Mutating a minibinder against an actinomycete flavoprotein

The binder covers a patch of a flavoprotein domain-containing protein from Actinomycetes, where a short strand, its neighboring loops and two helices present a mixture of charged, aromatic and aliphatic side chains.

The target sequence is: MSQKVIGLVASAVGGLDALHDGLVAPLVARGCRVAVTLTPTAGAWLEDIGDTARIAATTGLPVRTSPRLPREQSPHPPIDLYIGAPLSANSTAKLALGIADNQALTVLCENIATTPMIIFPRVNAAHARQPAWDEHLRRLYRSPIHLIWGEDVWPLAEPRTAGPNRVLPWSSIIDTAARILAI

The 73-residue starting binder is: MNYLYENDDYEYAFAVWPDAGDPGKVFVSRARLPRGASTQAVKILSLYLDKADVDALGDDAEAMRELYEKAAQ

Here is the predicted structure of the unmutated complex.
Amino acid sequence: MSQKVIGLVASAVGGLDALHDGLVAPLVARGCRVAVTLTPTAGAWLEDIGDTARIAATTGLPVRTSPRLPREQSPHPPIDLYIGAPLSANSTAKLALGIADNQALTVLCENIATTPMIIFPRVNAAHARQPAWDEHLRRLYRSPIHLIWGEDVWPLAEPRTAGPNRVLPWSSIIDTAARILAI
Amino acid sequence: MNYLYENDDYEYAFAVWPDAGDPGKVFVSRARLPRGASTQAVKILSLYLDKADVDALGDDAEAMRELYEKAAQ
């Protein structure tokens, strides 16, 4: 029985510091391989707290923050499910518009039409008031993805009112992944 | 695979994926948004459905909504 492989993409927003314990480790504990790709800023944040090494140790796979050199082979195995979580407002907009200007966005944009994909945008109420936001979200939920979103999952908070430790909906993401992969 | 449907009250999008563990099933995610509402009001729910039932729909999005809603009860 072949083991399922999750391609996890994350960007730099509040809650990223819980990525290992909240998402990576639980998915590995369910028997998945987890191949992590970070935006450059997310890579810098997690490196600062030592979590890129911790993720690599838990997954047994290298953490990616940049495109490979032209002569390199991909260090990640083929992927059964992509998860983009958490996505910043910036990364969410880029995905909605098809802008693939870093490795994390390249991974998502190349695979959104052909591989199962879960997306969680982590934004606040001020981001959601930006005039293009609803257009970007409509493009995404009309896309062939499972969007983790809405008042039941991520009620929007005003900036500086929810505190830095607001818990991301890891259980919703994990439960959805488990259902898609039948694990 | 994707179905888009709307009526006077709601917009719907259905995403359909094969079930990795049971080839006779598919995983179906429904996004439902009241017409004219902010995307904050979207409700998303997922169910397993019989693959044969979904395949029989072809591209009929209204029938997809009806199949989904029956199964959700």

All structures and binding effects here are computed estimates that only experiments could confirm.

In the starting model, four binder strands and their loops meet this patch. Binder E11 pairs with target R138, S29 hydrogen-bonds to target H146, and L33 rests against target Y141. Each trial mutates the running best, which at first is the starting binder.

1. Should we expect E11I to leave binding intact, or change it? The prediction is a large change for the worse. Glutamate on the binder's second strand forms a salt bridge with target R138 and a hydrogen bond with target Y141. Isoleucine can make neither, which is a plausible cause, though the mutant yields no reliable pose to inspect.

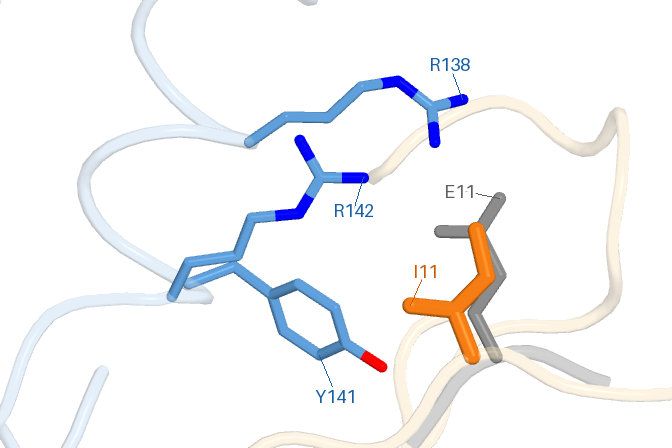
E11I beside target R138, Y141 and R142, with the old side chain gray, the new one orange and target residues blue. These views use one predicted model apiece and draw its polar contacts as dashes; the text follows the consensus of the predictions, so the two can differ.

2. In which direction does S29T shift affinity? Neither: predicted affinity is about the same, and the starting binder stays. On the third strand, threonine preserves serine's hydrogen bond to target H146. It stops packing against that histidine, but binder F27 takes up the contact, perhaps compensating.

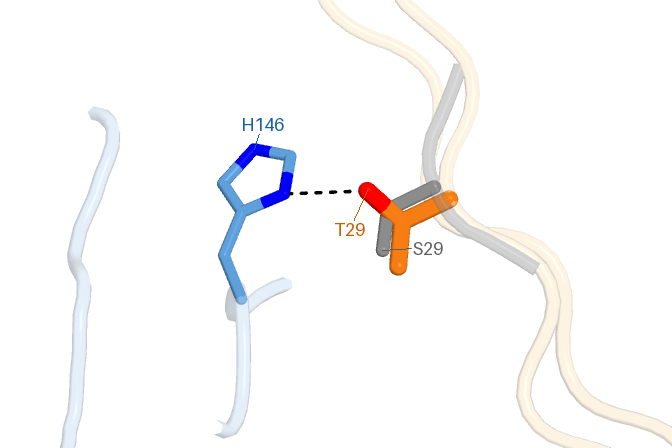
S29T beside target H146.

3. Does I44L make the association less stable? Yes, the modelled association weakens, so isoleucine stays. Both side chains reach from the fourth strand to target L147, while binder S29 loses its packing on target H146. Leucine's different branching may disturb the fit, but the contacts offer no clear explanation.

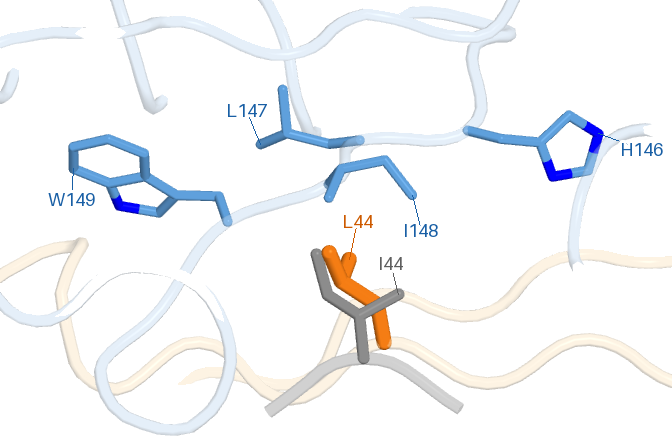
I44L near target H146, L147, I148 and W149.

4. Could N2Q/L33V give the binder a tighter hold? Yes, a tighter hold is predicted, and this becomes the running best. Glutamine on the first strand keeps the hydrogen bond to the backbone of target R142. Valine on the third still touches target Y141, which binder T39 now reaches too. The smaller valine may make room, but this trial cannot divide the credit.

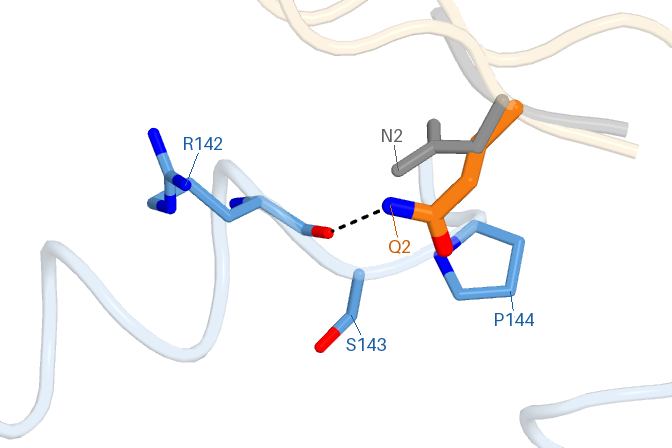
N2Q beside target R142, S143 and P144.

5. Is I44T an improvement over the running best? Yes, a large predicted improvement, and it is carried forward. Like isoleucine, threonine lies against target H146 and L147, but it adds a hydrogen bond to the L147 backbone. It probably suits this spot by combining a branched, strand-friendly shape with a hydroxyl that isoleucine and leucine both lack.

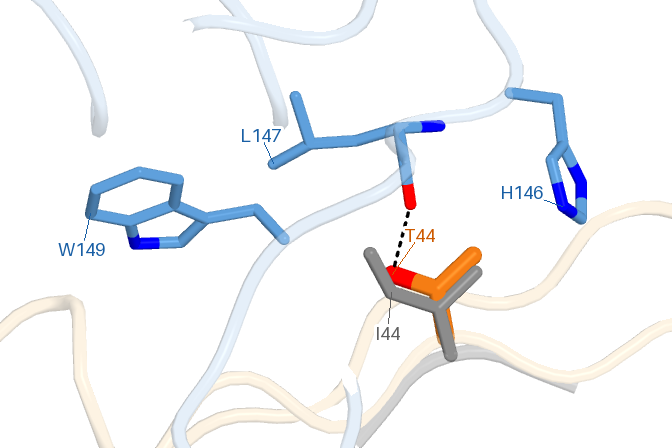
I44T beside target H146, L147 and W149.

6. If we introduce G21W/V33S, is binding predicted to drop? Yes, sharply, and both are discarded. Loop residue G21 only grazes target A182, while V33 leans on target Y141. Tryptophan might strain the loop, or serine might weaken a nonpolar contact, but without a dependable model of the complex the cause stays open.

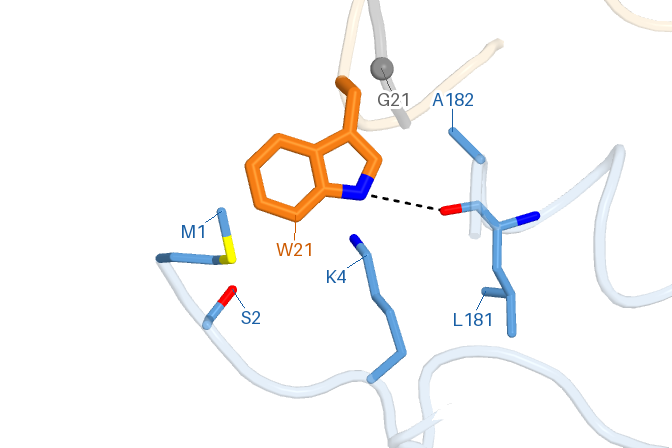
G21W near target M1, S2, K4, L181 and A182.

7. Should W17F/S29A leave binding intact, or change it? Computed binding changes greatly for the worse, so neither is kept. Tryptophan on the second strand spans target P116, I145, H146 and I180; the smaller phenylalanine gains target P144 but gives up H146 and I180. Alanine still touches target H146 but cannot hydrogen-bond to it. Either loss could matter.

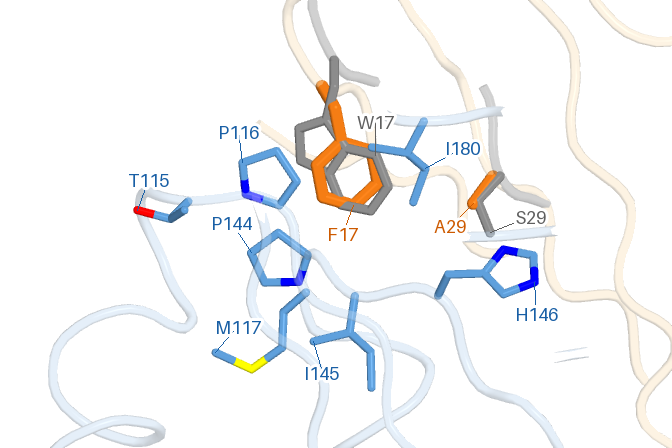
W17F/S29A among target T115, P116, M117, P144, I145, H146 and I180.

8. Which way does A13S/G21Y move affinity? Far downward in the prediction, and the pair is dropped. Both original residues merely brush the target. Serine, on the second strand, now bonds to the backbone of target Y141, while tyrosine meets target M1 and K4 and bonds to the target's S2 backbone. These gains may come at the expense of the central fit, since binder W17 loses target H146, T44 stops packing on target L147, and S46 loses its bond to target R179.

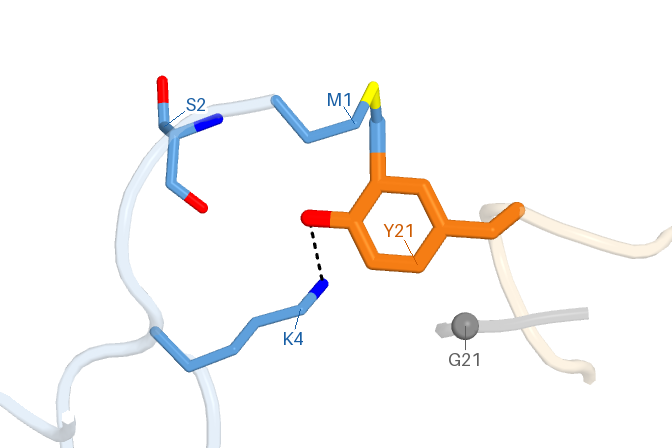
G21Y near target M1, S2 and K4, with the old binder overlaid on the new pose.

9. Does V42M destabilize the association? Yes, it is predicted to be less stable, and valine remains. This loop position touches target Y141, and methionine extends its reach to target L147 and W149. Binder T44 meanwhile loses its packing on L147, suggesting that the longer side chain competes for the same surface.

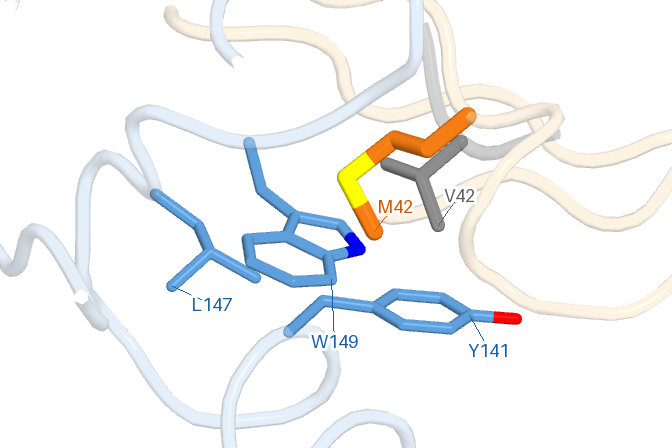
V42M beside target Y141, L147 and W149.

10. Could S29Q tighten the hold? No, the modelled hold is much looser, so serine stays. Glutamine retains the bond and packing with target H146 and adds bonds to the backbone of target I145 and L147. However, binder Q2 lets go of target S143, and the T39 backbone loses its bond to target D134. Accommodating the longer side chain may unsettle the wider interface.

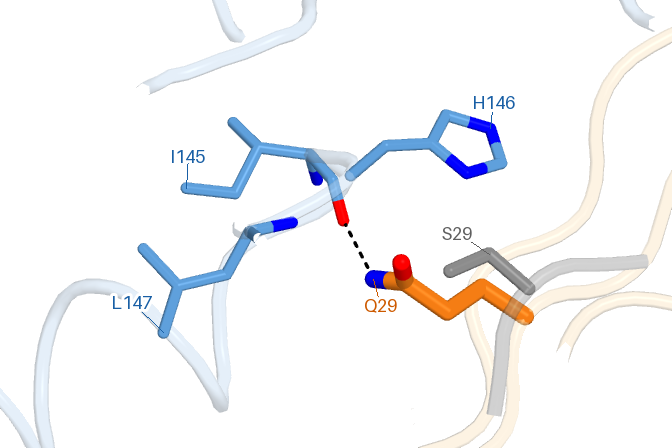
S29Q beside target I145, H146 and L147.

11. Does E11M improve on the running best? No, it is a large step backward in predicted binding and is rejected. Methionine scarcely reaches target R138, forfeiting both the salt bridge and the bond to target Y141. Binder T44 also loses its bond to target L147. Together with E11I, this suggests that a nonpolar side chain cannot replace the carboxylate.

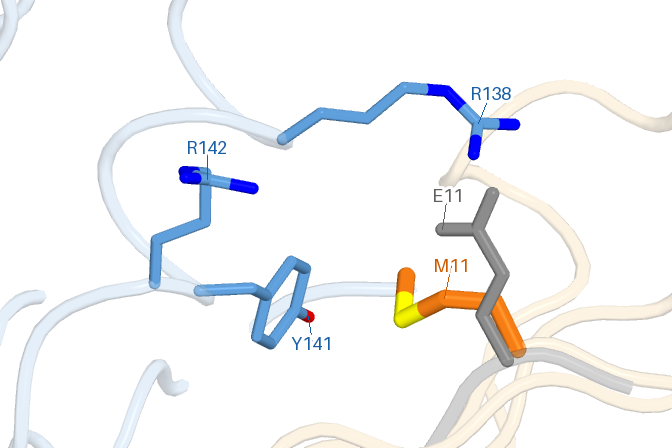
E11M near target R138, Y141 and R142.

12. Suppose we introduce Q2N: is binding predicted to drop? No, it stays about level, and glutamine is retained. The shorter asparagine loses target S143 but still bonds to the backbone of target R142 and touches target P144. Because this reversal costs so little, L33V may have supplied the gain in trial 4, although I44T has since changed the background.

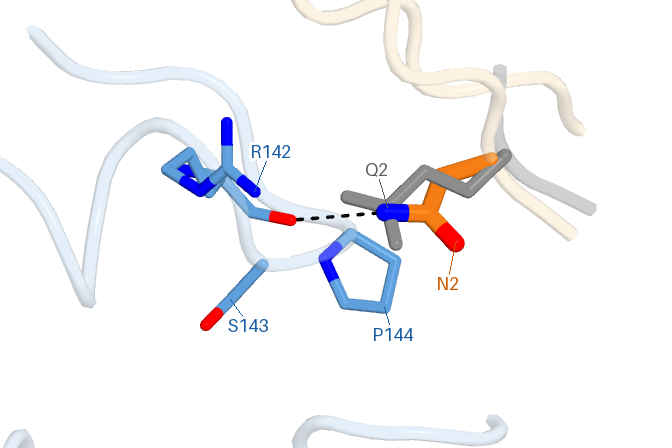
Q2N beside target R142, S143 and P144.

13. Would you expect L45Y to change binding, or leave it intact? Predicted binding is left intact, and the mutation is not adopted. Leucine on the fourth strand only skims target H146, and tyrosine finds no lasting contact. Despite some contact losses elsewhere, this position seems to contribute little.

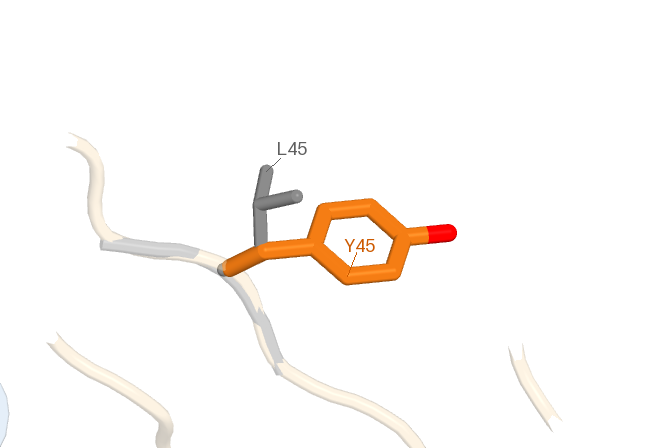
L45Y, with no target residue close enough to draw.

14. In which direction does S29T shift affinity on the present running best? Steeply downward, by prediction, so serine again stays. Threonine now touches target H146 without the hydrogen bond it kept in trial 2, and binder W17 trades target I145 for target T114, T115 and P144. The intervening mutations may have left less room for its methyl group. A substitution tolerated in one background needs retesting in another.

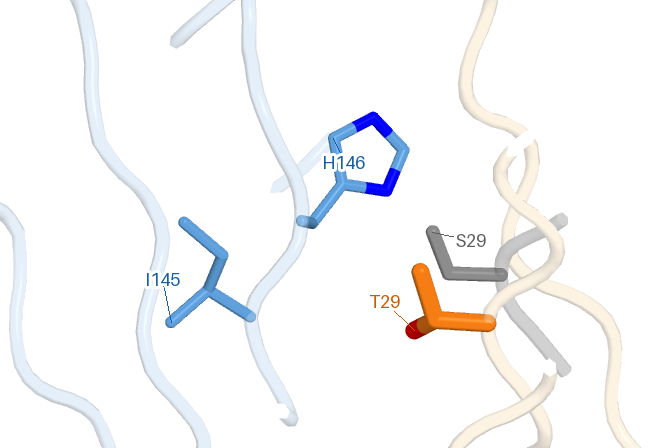
S29T beside target I145 and H146.

15. Does E11S/G21H make the complex less stable? Yes, much less stable in the computation, and neither mutation is kept. Serine loses glutamate's links to target R138 and Y141, histidine packs against and hydrogen-bonds to target D80, and the binder shifts position. Losing glutamate fits the earlier results at position 11, though histidine may share the blame.

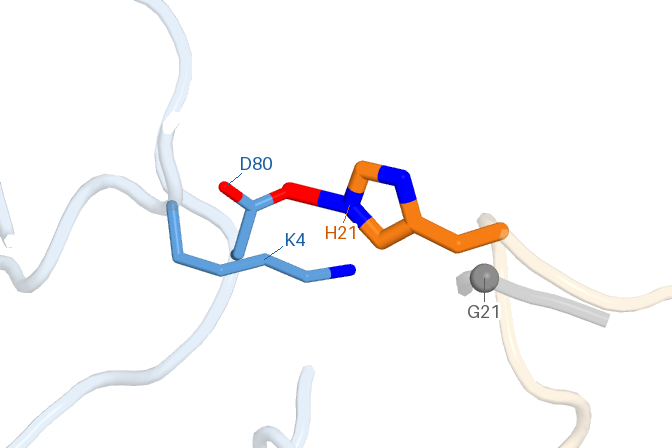
G21H near target K4 and D80, with the old binder overlaid on the new pose.

16. Could D19W give a tighter hold on the target? Yes, the predicted hold is tighter, and the mutation is kept. Aspartate in this loop hardly contacts target R179 and A182. Tryptophan hydrogen-bonds to the R179 backbone and settles against target I180 and A182. Its broad ring and NH group plausibly suit a helix end offering both nonpolar surface and a backbone acceptor.

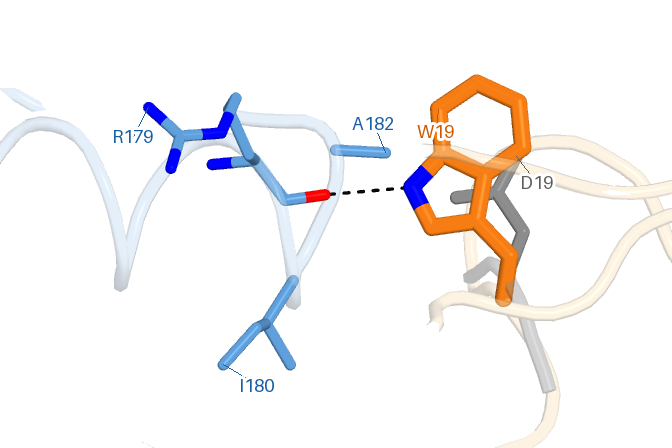
D19W beside target R179, I180 and A182.

The overall best design carries N2Q/D19W/L33V/I44T. It is predicted to bind far better than the start, and its interface is modelled with confidence.

Its sequence is: MQYLYENDDYEYAFAVWPWAGDPGKVFVSRARVPRGASTQAVKTLSLYLDKADVDALGDDAEAMRELYEKAAQ

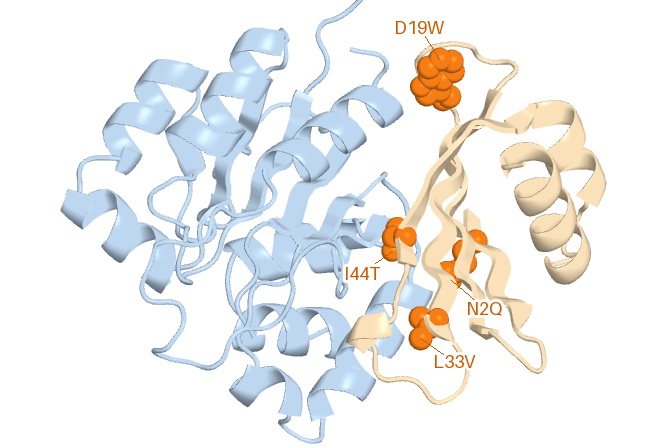
The whole final complex, with the target pale blue, the binder pale orange and side chains that differ from the start as orange spheres.

So what does this target want from a binder? The predictions favor glutamate at binder position 11, facing target R138 and Y141. Along the target's strand they favor small hydroxyl side chains: serine at 29 for target H146, and threonine at 44 for the backbone of target L147. They favor tryptophan at 19 against the helix end around target I180, and valine over methionine at 42. Tryptophan at 17 and valine at 33 also look useful, though neither was changed alone. Position 2 accepts either amide, and 45 tolerates tyrosine.

The predictions argue against removing the carboxylate at 11, enlarging 29 or placing leucine at 44. Bulky rings at 21 are suspect, although each came with a second mutation. Above all, they favor adding contacts that leave the existing fit around target Y141, H146 and L147 largely undisturbed.